# Mutating a minibinder against a DUF309 protein

The target is a DUF309 domain-containing protein from Paenibacillaceae.

Target sequence: METFNYPETYVTFLVEFNGTRDYFECHELLEDYWKSHPGDALADTWVGLIQIAVASYHYRRGNSQGAVKMFRKSLERLLPERLEQLGLNGDGLMRIVEAKLSELEQGASFRDIILPILDQRLLDRCMQHCSSRNIIWGAKSPHDEELLHRHKLRDRSDVIEARAAAIAVRKSGGAGSGGPS

Starting binder: MSLEEIIRILRRFYRFKQFLVFELAFTPEEVEEDPGRDGPIYQAIRENYGEELAEEYLEALREYRELLQ

The predicted pose of the binder on its target:
Amino acid sequence: METFNYPETYVTFLVEFNGTRDYFECHELLEDYWKSHPGDALADTWVGLIQIAVASYHYRRGNSQGAVKMFRKSLERLLPERLEQLGLNGDGLMRIVEAKLSELEQGASFRDIILPILDQRLLDRCMQHCSSRNIIWGAKSPHDEELLHRHKLRDRSDVIEARAAAIAVRKSGGAGSGGPS
Amino acid sequence: MSLEEIIRILRRFYRFKQFLVFELAFTPEEVEEDPGRDGPIYQAIRENYGEELAEEYLEALREYRELLQ
């Protein structure tokens, strides 16, 4: 029985989304992955999941118009069968996002999404991360001003320097015959 | 082009991108595909923060795209 081999970045994304509720970090993780893997067959799916995280960030901050925009964009990108390749309940997630749009139209208060994992192997990997980091799976967003404004507070110098180094190598070498990745 | 110059270009553009996504609610692909002066991002920055910052965005976008060629 052959299954999709889940990238470590994806497992970390799930732990941040369903556990820490750091939706800014969710965006950073999957965007970095998406950008590093051009031509990935799941590119639209990565973008759709990023958009759910960004929508949740905006909703939590009280930006209902931004949340609506992002959730609608996610529905345009996501396909249930591709979400199932990622070990998620594909139809279930689509229904959850549609329900969020309805809640936003009715002016409902923010409530966190729990991404619905079906593959026990994936869930076990997430639980290992939660155990090692003392994270409560399924916890509500904390009342934490730092999380609400994370995008203004996070220093991304390490990401920028790593990407710059990779670009410099590509421009100076032109040929990658000796170096995978 | 030096590593330091590449870092400068990326840092400048990355600060705009984070702001566009998390304050102004642009999607990552809207930023990547932005047509520039005639697009919605320039207009949004100009209306919310003034023409000088909107012009700075255009320069940052241009440098970033040239870097990736």

Every structure and effect on binding here is a computer prediction, not a measurement.

## 1. L3R/I6R

Would L3R/I6R be expected to raise or lower binding?

Prediction: Most likely neither. In the binder's first helix, Arg3 trades packing on target Ala164 for a salt bridge with Glu161. Arg6 keeps target Ala168 but loses Ala164 and Ile167. The new charge pair may offset the lost packing. The starting design remains the parent sequence.

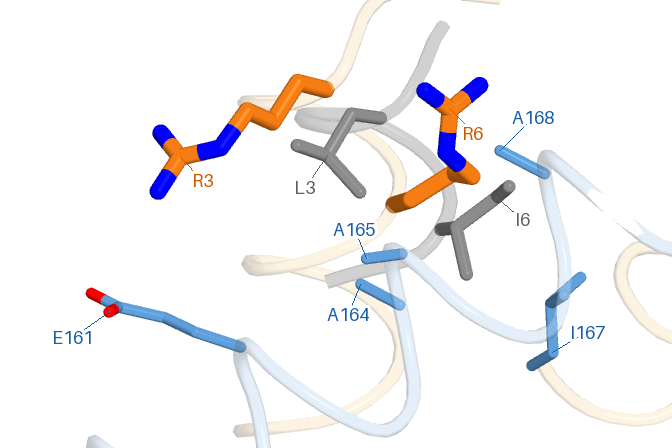
L3R/I6R near target Glu161 and Ala164, with old side chains gray, new ones orange and target residues blue. Here and below, any dashes link polar atoms that lie close in one sampled model; the text follows the consensus of the predictions, so the two can differ.

## 2. L3R/Q18R

Does L3R/Q18R sacrifice binding strength?

Prediction: No, strength is preserved. Binder Arg3 packs on target Ala165 instead of Ala164. Arg18, like the glutamine before it, touches target Phe24, and it adds a hydrogen bond to the His151 backbone. With no net gain, the parent stays.

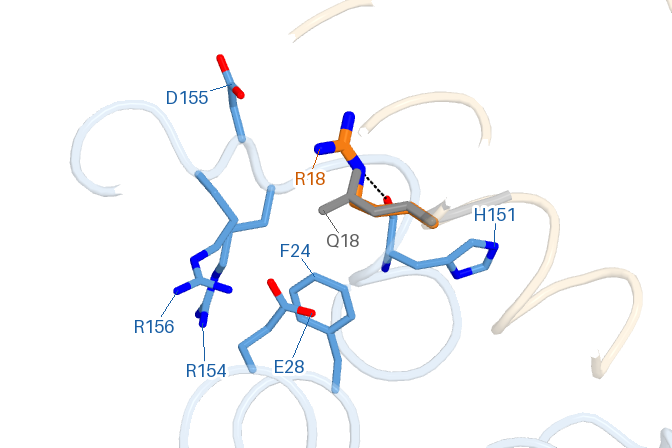
Q18R near target Phe24 and His151.

## 3. V21M/E23F

Is V21M/E23F a downgrade from the parent sequence?

Prediction: Yes, a downgrade. The mutant cannot be placed reliably. In the parent, Val21 packs on target Val54, while Glu23 pairs with target Arg61 and Lys152 and hydrogen-bonds to His151. Phenylalanine cannot replace those polar links, a plausible cost.

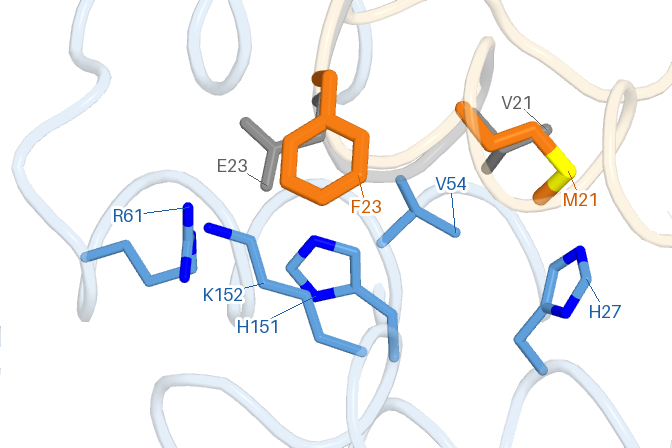
V21M/E23F laid onto the parent's pose, near target Val54, Arg61 and Lys152.

## 4. F22L/A25F

Is F22L/A25F a stronger binder than the parent?

Prediction: No, weaker. Its position is uncertain. Binder Phe22 normally nestles among target Phe24, His27, Val54, Tyr57 and His151, and loop residue Ala25 rests on target His58. Leucine may underfill the first site, or phenylalanine crowd the second.

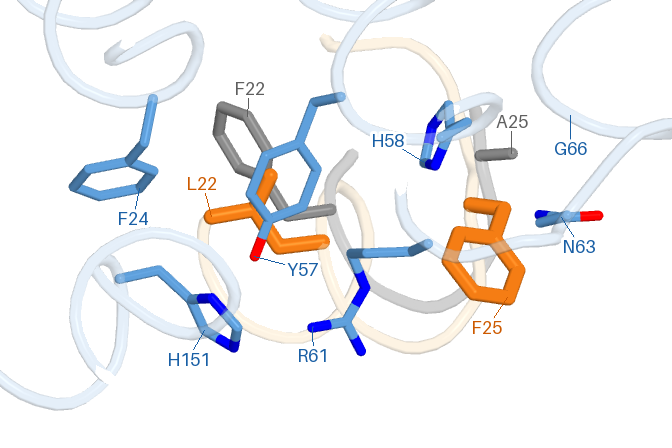
F22L/A25F near target Phe24, Tyr57 and His58.

## 5. E23S/A25G

Is E23S/A25G neutral for binding?

Prediction: No, it is detrimental. No dependable complex emerges. Serine lacks the charge that binder Glu23 offers target Arg61 and Lys152. Glycine removes the methyl group resting on target His58 and may loosen the loop.

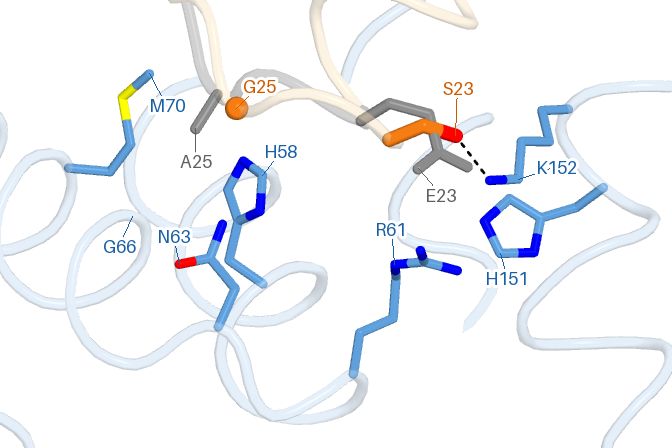
E23S/A25G near target His58, Arg61 and Lys152.

## 6. V21Y/F22Y

V21Y/F22Y: gain, loss or wash?

Prediction: A wash. Binder Tyr21 keeps target Val54 and adds His27 and Met70. Tyr22 retains most of the phenylalanine's contacts and hydrogen-bonds to target His27. Salt bridges to target Glu31 and Lys35 disappear, perhaps cancelling the gains. The parent is unchanged.

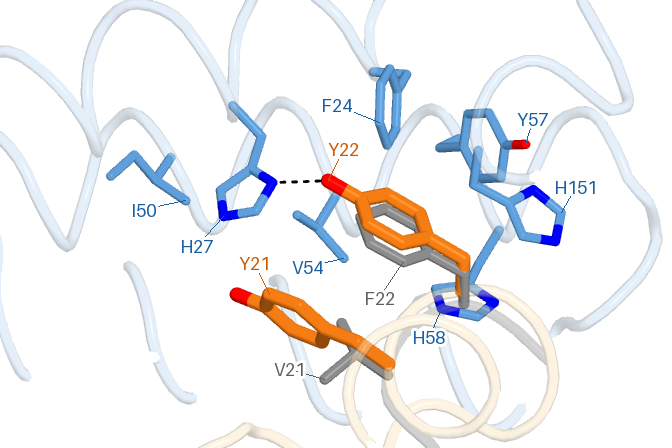
V21Y/F22Y near target His27, Val54 and Tyr57.

## 7. L3I/V21K/P28V

Should L3I/V21K/P28V raise or lower binding?

Prediction: Raise it, most likely. Binder Lys21 leaves target Val54, hydrogen-bonds to His27 and takes over the Glu31 salt bridge from binder Lys17. In helix 2, Val28 packs on target Trp34, which proline only grazed. Ile3 adds target Ala165 to Ala164. Any of these could help, and all three enter the parent sequence.

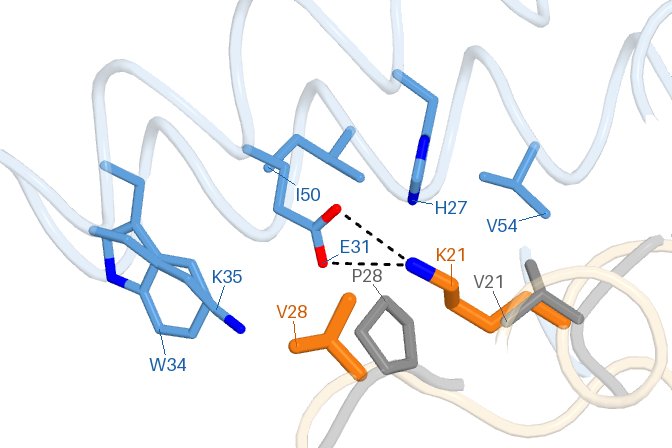
V21K/P28V near target His27, Glu31 and Trp34.

## 8. I7V/Q18F/Y64W

Does I7V/Q18F/Y64W give up binding strength?

Prediction: Yes, it does. Binder Phe18 reaches target Arg156, where glutamine touched little, but the shorter Val7 scarcely reaches Ala164. In helix 4, Trp64 loses tyrosine's packing and hydrogen bond with target Arg163. These losses seem to outweigh the gain.

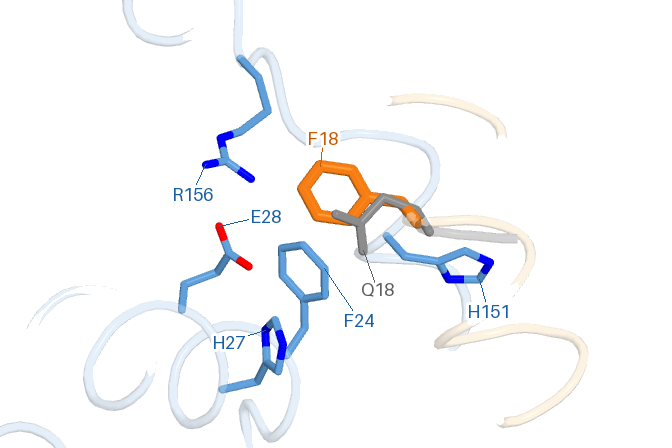
Q18F near target Phe24 and Arg156.

## 9. K21V/A25G/V28E

Should K21V/A25G/V28E be considered a downgrade?

Prediction: Yes. The binder finds no clear placement. Valine cannot make Lys21's polar links to target His27 and Glu31, and glycine trims Ala25's packing surface. Glutamate puts a charge where Val28 meets target Trp34. Their separate costs are unknown.

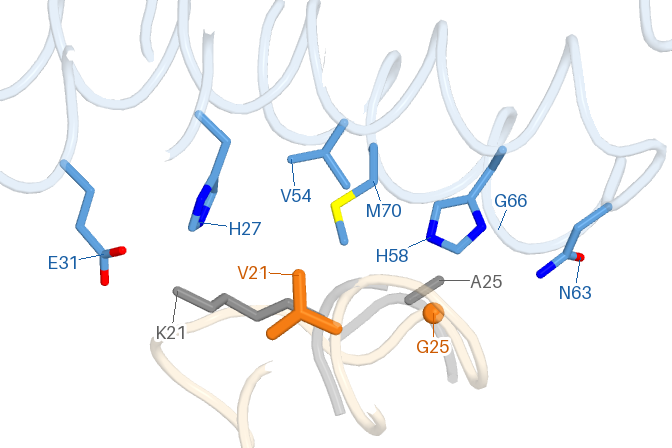
K21V/A25G near target His27, Glu31 and His58.

## 10. I3L/I7M/E23L

Does I3L/I7M/E23L bind more strongly than the parent?

Prediction: No, far more weakly. The pose is unreliable. Both binder isoleucines pack on target Ala164 in the parent, and their replacements remain hydrophobic. Losing Glu23's charge beside target Arg61 and Lys152 is the likelier culprit, though it is not isolated.

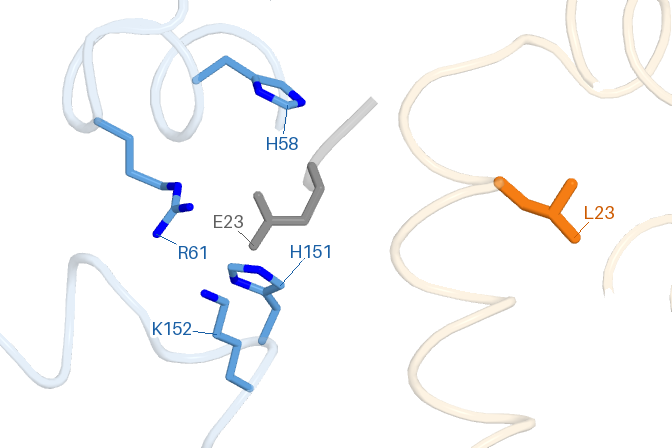
E23L laid onto the parent's pose, near target Arg61 and Lys152.

## 11. I6F/E32P

Is I6F/E32P a neutral change?

Prediction: No, it is harmful. The docking becomes doubtful. Phenylalanine may be too bulky for binder Ile6's place against target Ala164, Ile167 and Ala168. Proline removes Glu32's salt bridge with target Lys35 and could distort helix 2.

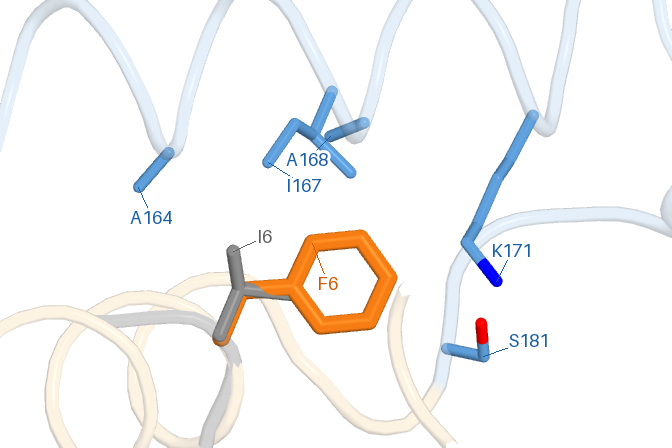
I6F near target Ala164, Ile167 and Ala168.

## 12. Y14W/E32H

Is Y14W/E32H a gain, a loss or a wash?

Prediction: A large gain. Binder Trp14 keeps target Arg156, leaves Ile160 and adds Phe24 and Arg154. His32 trades the salt bridge with target Lys35 for packing on Trp34. Binder Glu29 also meets Trp34, and Val28 reaches target Ile50, so a snugger helix 2 may contribute. This becomes the parent sequence.

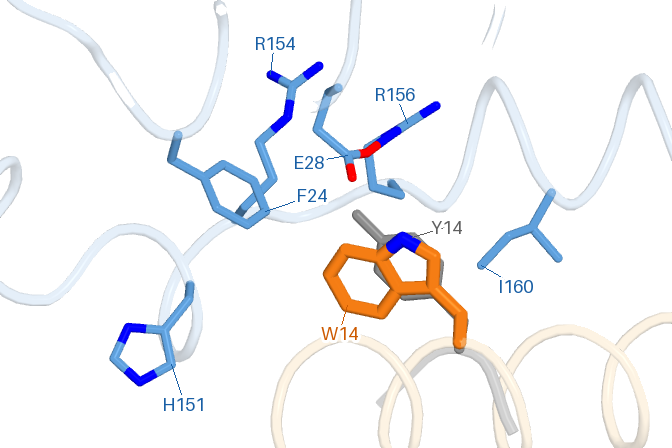
Y14W near target Phe24, Arg154 and Arg156.

## 13. K21Y/E29F/H32E

Would K21Y/E29F/H32E raise or lower binding?

Prediction: Most likely lower it, and sharply. Binder Tyr21 swaps lysine's salt bridge with target Glu31 for a hydrogen bond. Phe29 keeps target Trp34 and Val47 but loses the Arg77 salt bridge. Glu32 regains target Lys35 while still touching Trp34. Tyr21 was tolerated in mutant 6, and the contacts do not fully explain so large a drop.

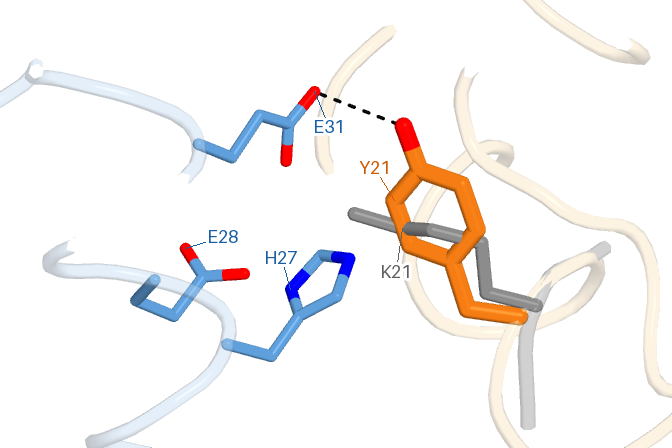
K21Y near target His27 and Glu31.

## 14. F26E/H32F

Does F26E/H32F cost binding strength?

Prediction: Yes, a great deal. No trustworthy pose remains. Binder Phe26 only brushes target Lys69 and Met70, so it may instead support its own loop. Phenylalanine also lacks the polarity of His32, which lies on target Trp34. The contacts leave the cause open.

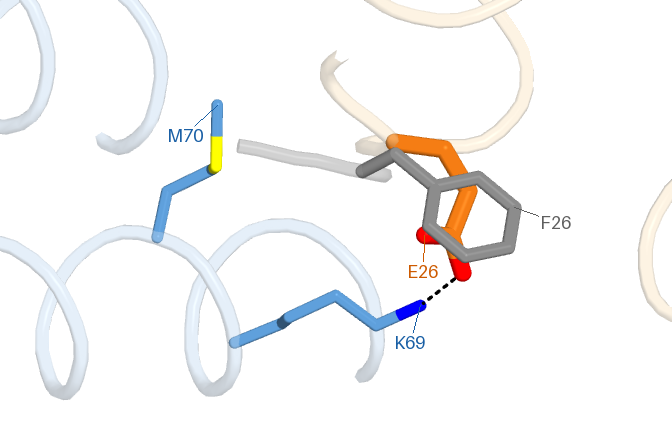
F26E near target Lys69 and Met70.

## 15. I7M/L10A/E30L

Is I7M/L10A/E30L a step down?

Prediction: Yes, a steep one. The binding mode is unresolved. Alanine probably leaves a gap where binder Leu10 covers target Ile160, Arg163, Ala164 and Ile167. Methionine reshapes the Ile7 contact with target Glu161 and Ala164, and leucine cannot supply Glu30's salt bridge with target Lys69.

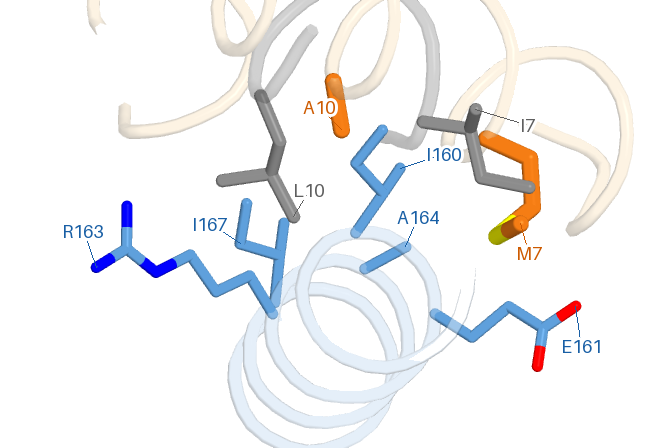
I7M/L10A near target Ile160, Ala164 and Ile167.

## 16. A25G/V28E/L68E

Is A25G/V28E/L68E the stronger binder?

Prediction: No, it is much weaker. Its placement is unclear. Glutamate probably suits binder Val28's site against target Trp34 and Ile50 poorly. Gly25 may loosen a loop whose backbone bonds to target Lys69. Leu68, in helix 4, hardly touches the target, so its role is uncertain.

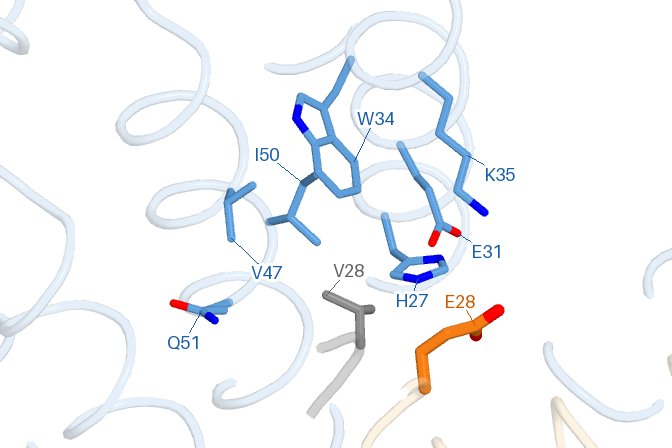
V28E near target Trp34 and Ile50.

## 17. F13W/W14Y

Is F13W/W14Y neutral as far as binding goes?

Prediction: No, it is beneficial. Binder Tyr14 gives up target Phe24 and Arg154, keeps Arg156, regains Ile160 and hydrogen-bonds to Glu28. Neither residue at binder position 13 makes steady target contact, so any effect there is probably indirect. Both mutations are kept. Improving without Trp14 suggests that His32 mattered in mutant 12.

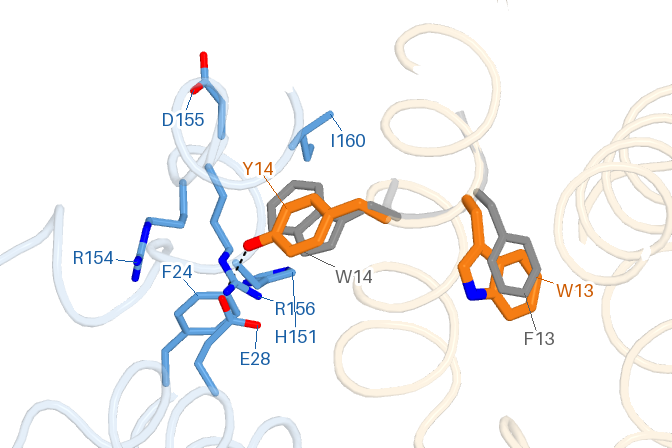
F13W/W14Y near target Glu28, Arg156 and Ile160.

## What this target wants from a binder

Mutant 17 is the best overall, carrying L3I/F13W/V21K/P28V/E32H relative to the start. It has a confidently modelled interface and far better predicted binding.

Final binder: MSIEEIIRILRRWYRFKQFLKFELAFTVEEVHEDPGRDGPIYQAIRENYGEELAEEYLEALREYRELLQ

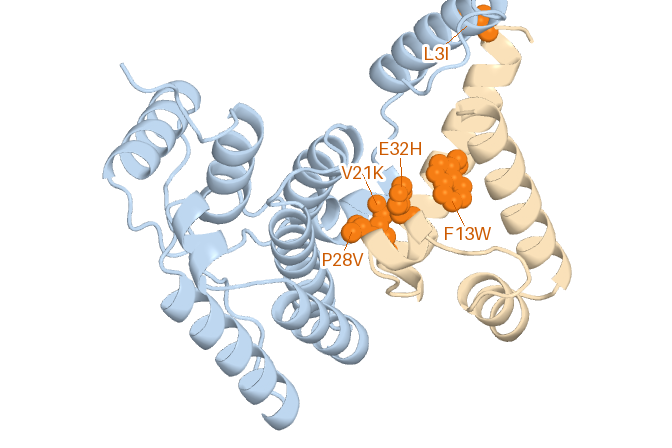
The final complex, with the target pale blue, the binder pale orange and side chains that differ from the start as orange spheres.

The predictions favor aliphatic side chains at binder positions 3, 6, 7 and 10, against the target helix from Ile160 to Ala168, although arginine is tolerated at 3 and 6. They favor aromatics at 14, near target Arg156, and at 22, among target Phe24, His27 and Tyr57. Binder Val28 and His32 suit target Trp34.

They also favor matched charges: binder Lys21 with target Glu31, Glu23 with Lys152, Glu29 with Arg77, and Glu30 with Lys69.

Mutants that remove Glu23, shrink Leu10 or Phe22, or introduce Gly25, Glu26, Glu28 or Pro32 all have weaker predicted binding. These changes are best avoided, though each comes with other mutations and none can be blamed alone.